Replacements in a minibinder against a CYTH domain-containing protein

The target was a CYTH domain-containing protein.

Target sequence: MSQQLERERTFLAKELPQEIKTTKPTRIVDIYIPDTPAHSHLRLRQNGKTYEITKKTSVAAGDASEHIEQTIPLTEEEFAALSHCSAKRVAKDRYRVVIDGTLAEIDIFIEDLAGLVLIDFEFDTEAEKNNFTPPSVALADVTQENFIAGGLLAGKTYSAIAPELARFCYKKLS

Starting minibinder, the first template: SGALLNRTAEVLGRIIFEFGFSDDELYIIARQMIENPLADSGEDLDELKEDLLERTERKYEELMAR

The two are predicted to dock like this:
């Protein structure tokens, strides 16, 4: 088991960053557990050719920018055995690129959420996170928006979240 | 489906041992992981659930003994 503190800010993309043109993505498939309308904090993940299960715990109530992630590796067979336990599925292609000196993860959603593109920035310190100025390709900071959390997003369609996206004048991408 | 039960018990035993779940959270998660994979087995679900829980307990106890 590994455990990490994750400090992140999440943005809706205004456009696809140029930096992805020279990078190959990793295909990610997530199954969130439990299969209820509530926020699911257990994630079964295929990450390219590796498999894992992760519990996400907020560091402070009401702040979605910091989580503790506890991760256990799984075999392909273990993942397959559990992959049908929940209909809360989301799939995406993740690019890892550097934008203006900061490491970014660009998630281009596929399947039922196709059209959604998110940009995540990770930080080593709370000060870096809080003082971060997003690049021009970032449309809006959605870090604290519940609807964008993976455990609430999984199993939904683009049309189901479109009213929330419209609050930010988001334009469907890809 | 003994291979399926072993794989499921391995994961359940590890997540109980490693992750800090509340009792309510664990009950919901364990039920989902047991019942949904077993729904299509064609065997008696009550017997399969008991078998799975026994395998899960053995895995958990192995981890505790380390």
């Amino acid at each position: 088991m590994s455990q990490q503190l994750e400090r992140e800010r999440t943005f809706l993309a205004k456009e696809l960053p140029q930096e992805i043109k020279t990078t190959k993505p990793t295909r990610i498939v997530d199954i969130y557990i439990p299969d209820t309308p509530a926020h699911s904090h257990l994630r079964l993940r295929q990450n390219g050719k590796t498999y894992e299960i992760t519990k996400k715990t907020s560091v402070a109530a009401g702040d979605a920018s910091e989580h503790i992630e506890q991760t256990i590796p799984l075999t392909e067979e273990e993942f397959a055995a559990l992959s049908h336990c929940s209909a809360k599925r989301v799939a995406k292609d993740r690019y890892r690129v550097v934008i203006d000196g900061t490491l970014a993860e660009i998630d281009i959603f596929i399947e039922d959420l196709a059209g959604l593109v998110l940009i995540d920035f990770e930080f080593d310190t709370e000060a870096e996170k809080n003082n971060f100025t997003p690049p021009s390709v970032a449309l809006a900071d959605v870090t604290q928006e519940n609807f964008i959390a993976g455990g609430l997003l999984a199993g939904k369609t683009y049309s189901a979240i479109a009213p929330e996206l419209a609050r930010f004048c988001y334009k469907k991408l890809s | 489906s003994g291979a399926l039960l072993n794989r499921t018990a391995e994961v359940l035993g590890r997540i109980i041992f490693e992750f800090g779940f509340s009792d309510d959270e664990l009950y919901i998660i364990a039920r989902q992981m047991i019942e949904n994979p077993l729904a299509d087995s064609g065997e008696d679900l009550d017997e399969l659930k008991e078998d799975l829980l026994e395998r899960t307990e053995r895995k958990y106890e192995e981890l505790m003994a380390r």

All structures and outcomes were computed rather than measured, with effects on binding predicted from modelled interfaces.

1. The V11Y mutant underperformed the starting design in silico by a wide margin. V11, on the binder's first helix, had rested against target L74, E78 and L82. With tyrosine there, no reliable bound arrangement emerged, which suggested that the ring was too large for this site.

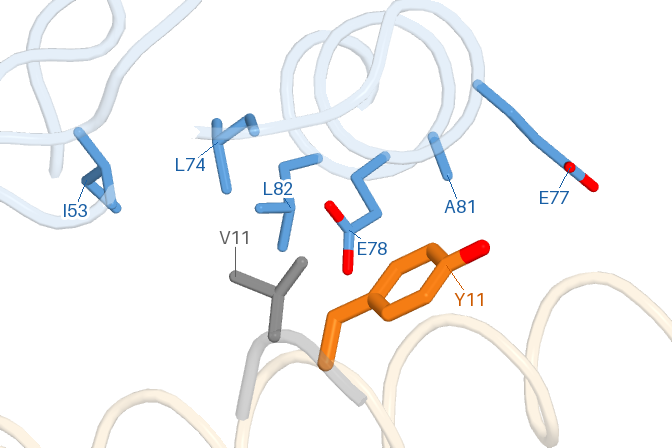
V11Y, with the old side chain in gray, the new one in orange and target L74, E78, L82 and their neighbours in blue. Here and below, any dashes link polar atoms that lie close in one sampled model; some don't hold up in repeat predictions, and the text doesn't count them.

2. Together, I15M and E18V were predicted to be beneficial. Binder I15 had touched only target I53, whereas methionine also reached L42 and I72. Binder V18 kept the glutamate's contacts with target M1 and I72 and its backbone hydrogen bond to Q70. Either the longer reach or the removal of a charge may have suited this largely nonpolar surface. Both replacements entered the template.

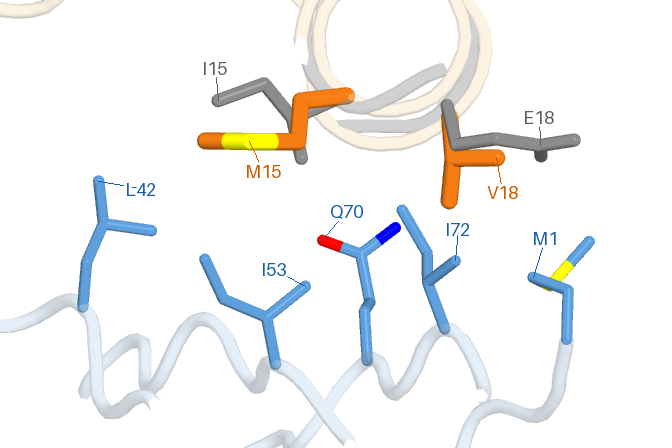
I15M and E18V beside target M1, L42, I53, Q70 and I72.

3. Predicted binding was stronger with R7I, which was carried forward. In the template, this first-helix arginine had touched only target A81, while isoleucine lay against E77, E78 and A81. A compact hydrocarbon apparently fitted this target helix better, despite the acidic residues nearby.

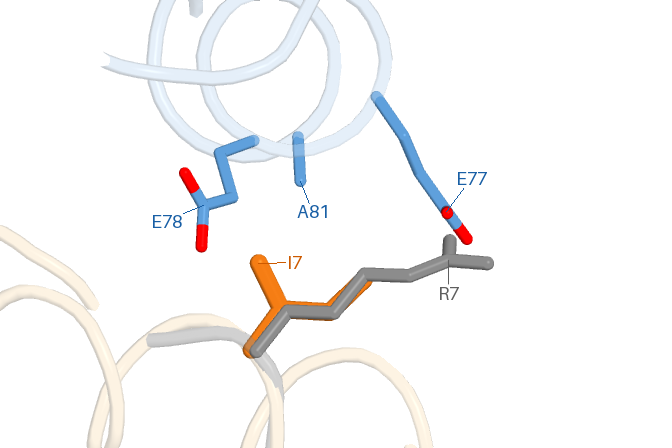
R7I next to target E77, E78 and A81.

4. A mutant combining V11L and Q32G underperformed the template in silico. Binder L11 kept the valine's partners, but L4 and I7 lost contact with target A81. On the second helix, glycine gave up the packing of Q32 on target P34 and D35 and its hydrogen bonds to the D35 and C85 backbones. Those losses, glycine's low helix propensity or the bulkier leucine could each have contributed.

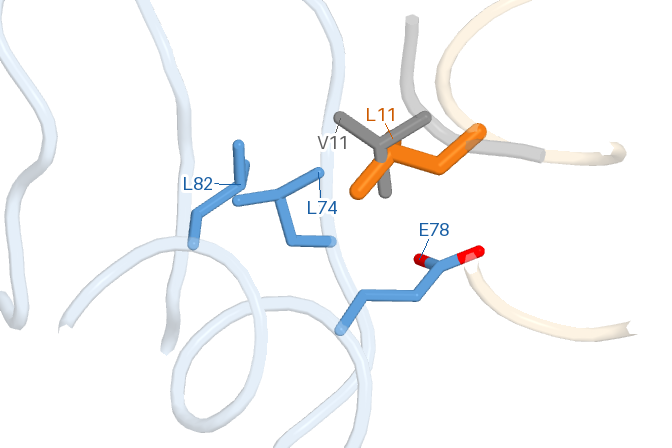
V11L among target L74, E78 and L82.

5. Pairing T8S with Q32I was predicted to be strongly deleterious. The mutant could not be placed on the target with confidence, so its contacts were unknown. Serine lacked the methyl group of binder T8, a residue that had touched target L82, and isoleucine could not make the side-chain hydrogen bonds of binder Q32. Either loss might have mattered.

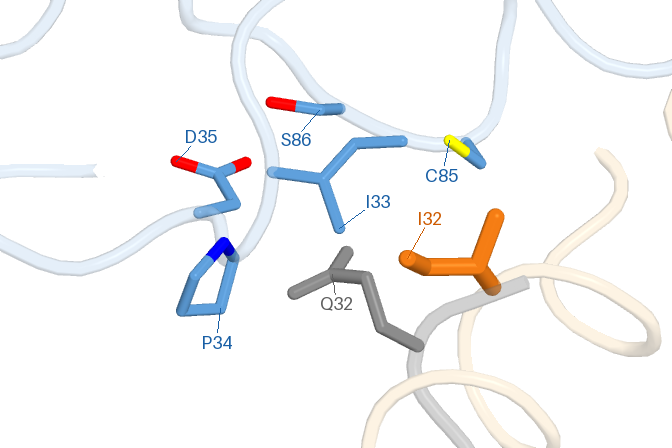
Q32I laid onto the template's pose, near target I33, P34, D35, C85 and S86.

6. With F21I and P37K, the mutant outperformed the template in silico and took its place. In the binder's loop, I21 only grazed target L42, on which phenylalanine had packed. On the second helix, K37 met target H84 where proline had met C85. Binder F19 also gained a backbone hydrogen bond to target K55, although some packing was lost elsewhere. Removing a helical proline may have helped, but the contacts offered no clear explanation.

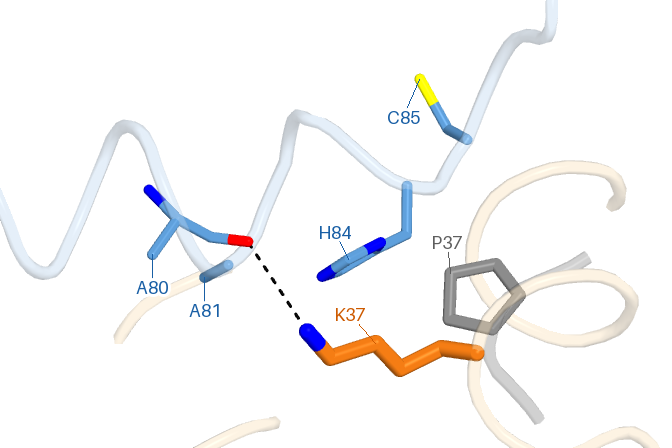
P37K alongside target A80, A81, H84 and C85.

7. V18L with F19V made predicted binding much weaker. Binder F19, at the end of the first helix, had spanned target L42, I53, T54, K55, Q70 and I72; valine reached only K55 and Q70. Binder L18 still touched target M1 and I72, but both positions lost their backbone hydrogen bonds. Removing the ring from the target's strands seemed the likelier cause, though it was not tested alone.

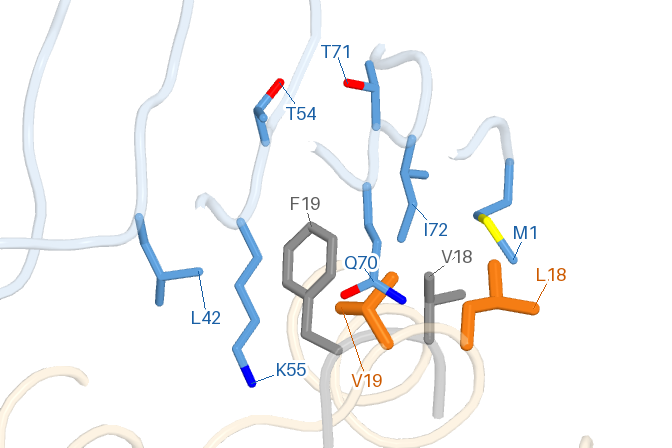
V18L and F19V with target M1, L42, T54, K55, Q70, T71 and I72.

8. The replacements I7M and I29Y were jointly predicted to be neutral, and the template was retained. Binder M7 touched target E77 as well as E78. On the second helix, Y29 kept target I33 and exchanged P34 for L42. Binder E25 gained a salt bridge to target K55, while F19 lost its backbone hydrogen bond to that lysine, so gains and losses may have cancelled.

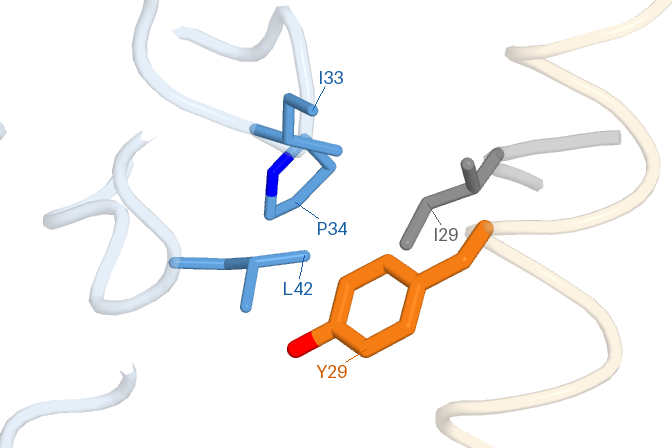
I29Y facing target I33, P34 and L42.

9. The mutant carrying I7L and M15H greatly underperformed in silico, and its position on the target was uncertain. In the template, I7 had leaned on target E78 and M15 on target I53. A polar, rigid histidine plausibly fitted poorly against that nonpolar strand residue, but an effect of the leucine could not be excluded.

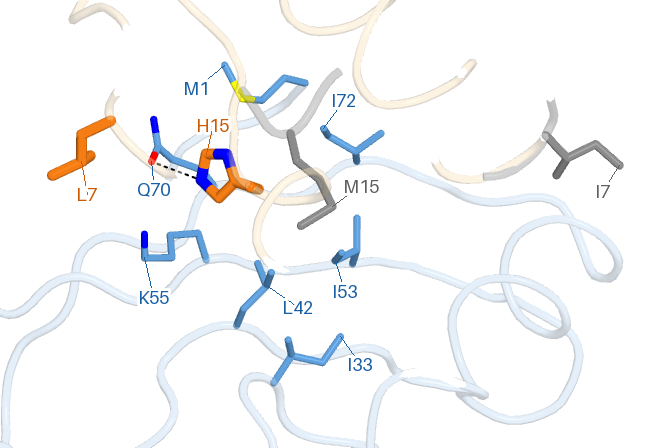
The I7L and M15H mutant, in a view including target L42, I53, K55 and I72.

10. Predicted binding weakened when R14M was combined with I28Y. Binder R14 had formed a salt bridge with target E78 and a hydrogen bond to the P73 backbone; methionine offered only packing, on target M1 and I72. Binder Y28 gained a hydrogen bond to the target D35 backbone, while binder Q32 lost its own. The missing charge pair was a plausible cause, as was this disturbance along the second helix.

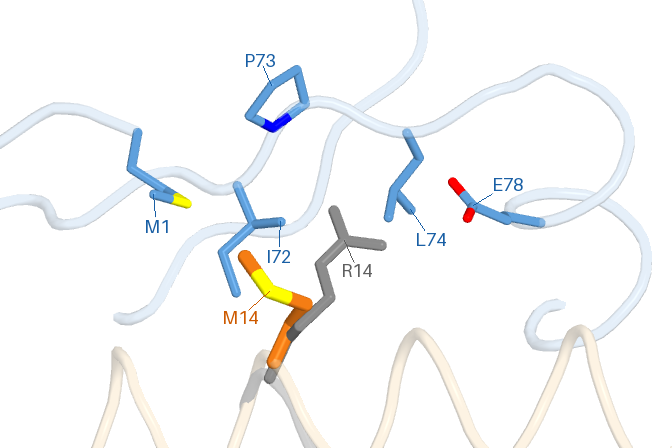
R14M near target M1, I72, P73, L74 and E78.

11. On its own, Q32W was predicted to be deleterious. Tryptophan spread over target D35, H84, C85 and S86, but the glutamine's hydrogen bond to the D35 backbone disappeared. So did the bonds from binder N36 to the backbones of target H84 and C85. Broader packing apparently did not compensate for these polar links.

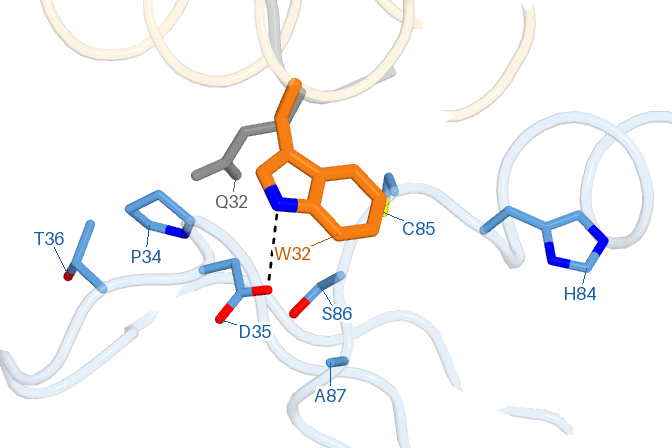
Q32W amid target residues including P34, D35, H84, C85 and S86.

12. I21M and K37V left predicted binding about the same, and neither was kept. Binder M21 only brushed target L42, as isoleucine had. Binder V37 made glancing contact with target A81 and H84, in place of the lysine's firmer contact with H84. Both positions seemed peripheral enough to tolerate some variation.

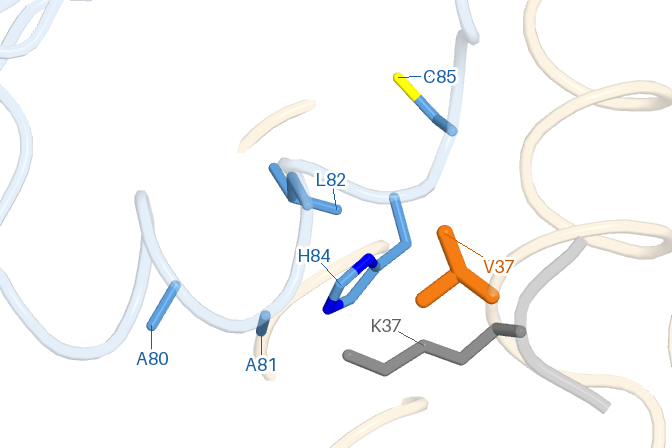
K37V beside target A80, A81, L82, H84 and C85.

13. The E10S mutant outperformed the template in silico and succeeded it. On the first helix, E10 had lacked a consistent target partner, and serine scarcely reached target E78. Binder I21 settled against target L42, while R14 lost its hydrogen bond to target P73. These contacts explained little; reduced repulsion near the target's acidic E77 and E78 was one possible reason.

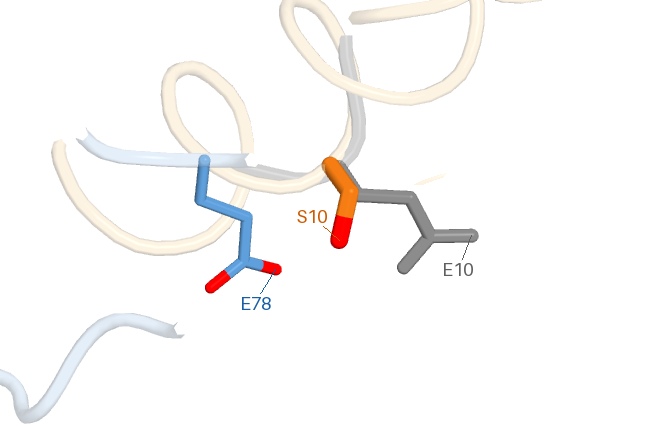
E10S and target E78.

14. E25H gave weaker predicted binding. This second-helix glutamate had only skimmed target L42, whereas histidine sat against target P34. Meanwhile binder I29, I21 and R14 lost their packing on target P34, L42 and I72, respectively. The ring may have gained its contact at the expense of more useful ones.

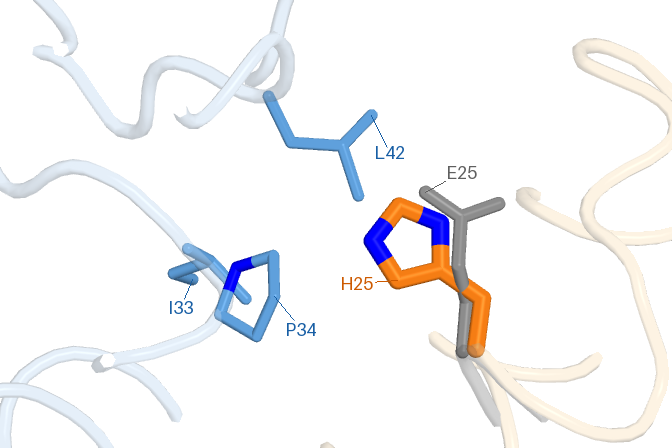
E25H close to target I33, P34 and L42.

15. The replacement I29V was predicted to be deleterious. Binder I29 had pressed against target I33 and P34, but valine, one carbon smaller, retained only a marginal contact with I33. The shorter side chain probably could not bridge the gap from the second helix.

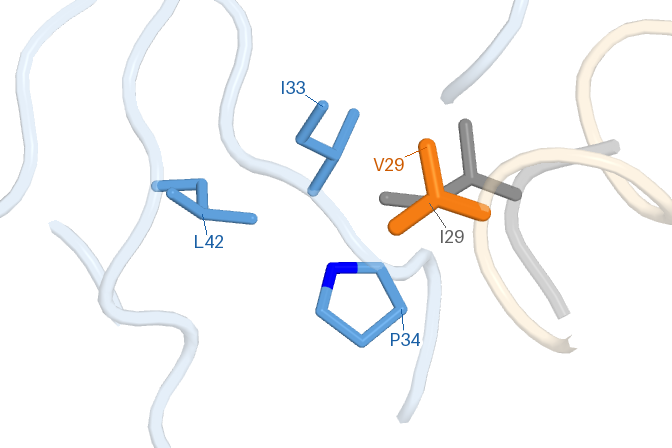
I29V opposite target I33, P34 and L42.

16. I7R, a return to the starting residue, underperformed in silico. Isoleucine had covered target E77 and E78, while arginine touched only E77 and formed no salt bridge. This agreed with the third mutant and suggested that nonpolar packing served this position better than a positive charge.

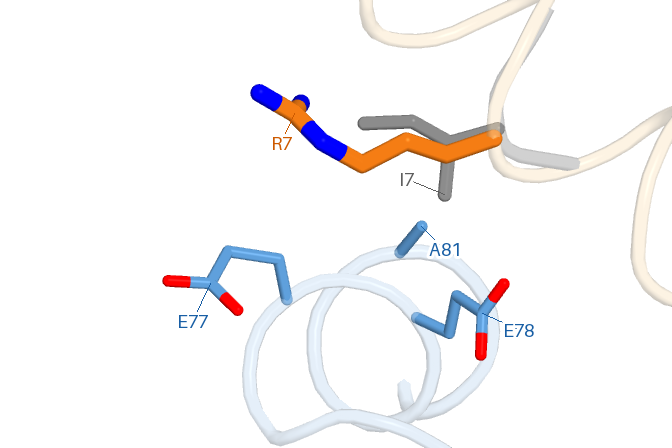
I7R with target E77, E78 and A81.

17. Introducing L4Y and M33L strengthened predicted binding, and both were kept. Near the start of the first helix, Y4 preserved the leucine's contact with target A81, added a hydrogen bond to its backbone and reached target H84. On the second helix, binder L33 touched target L82 as well as C85, the methionine's partner. The pair appeared to fit the same target helix more closely, though their contributions were not separated.

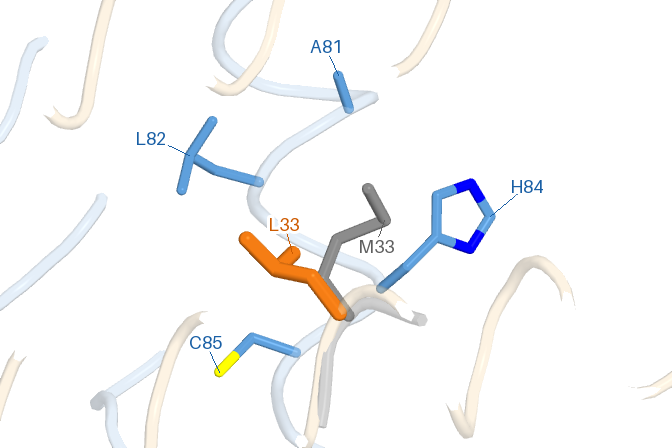
M33L against target A81, L82, H84 and C85.

The best design overall was mutant 17, which far outperformed the start in silico and had a confidently predicted interface. It carried L4Y, R7I, E10S, I15M, E18V, F21I, M33L and P37K.

Final sequence: SGAYLNITASVLGRMIFVFGISDDELYIIARQLIENKLADSGEDLDELKEDLLERTERKYEELMAR

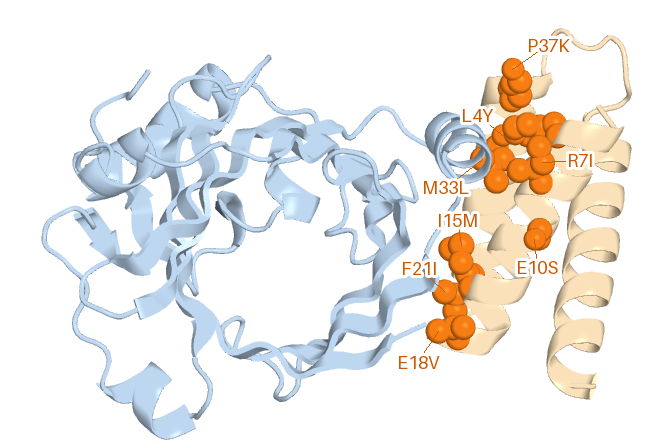
The whole final complex, with the target in pale blue, the binder in pale orange and side chains that differ from the start as orange spheres.

For this target, the predictions favored a mostly nonpolar binder face supported by a few polar links. Against the target's strands, they favored an aromatic F19, flanked by flexible M15 and compact V18. Against the target's helix, they favored a small V11 and a nonpolar I7, together with the Y4 and L33 pair. Binder position 29 appeared to need more reach than valine to cover target I33 and P34. The preferred polar links ran from binder R14 to the target E78 side chain, from binder Q32 to the target D35 backbone, and from binder N36 to the target H84 and C85 backbones. Serine was preferred to glutamate at binder position 10, while positions 21 and 37 allowed some variation.

Among single replacements in the binder, the predictions argued against tyrosine at 11 above all, and also against arginine at 7, histidine at 25, valine at 29 and tryptophan at 32. Less certainly, because these came in pairs, they disfavored shrinking F19, placing histidine at 15 and removing the charge of R14.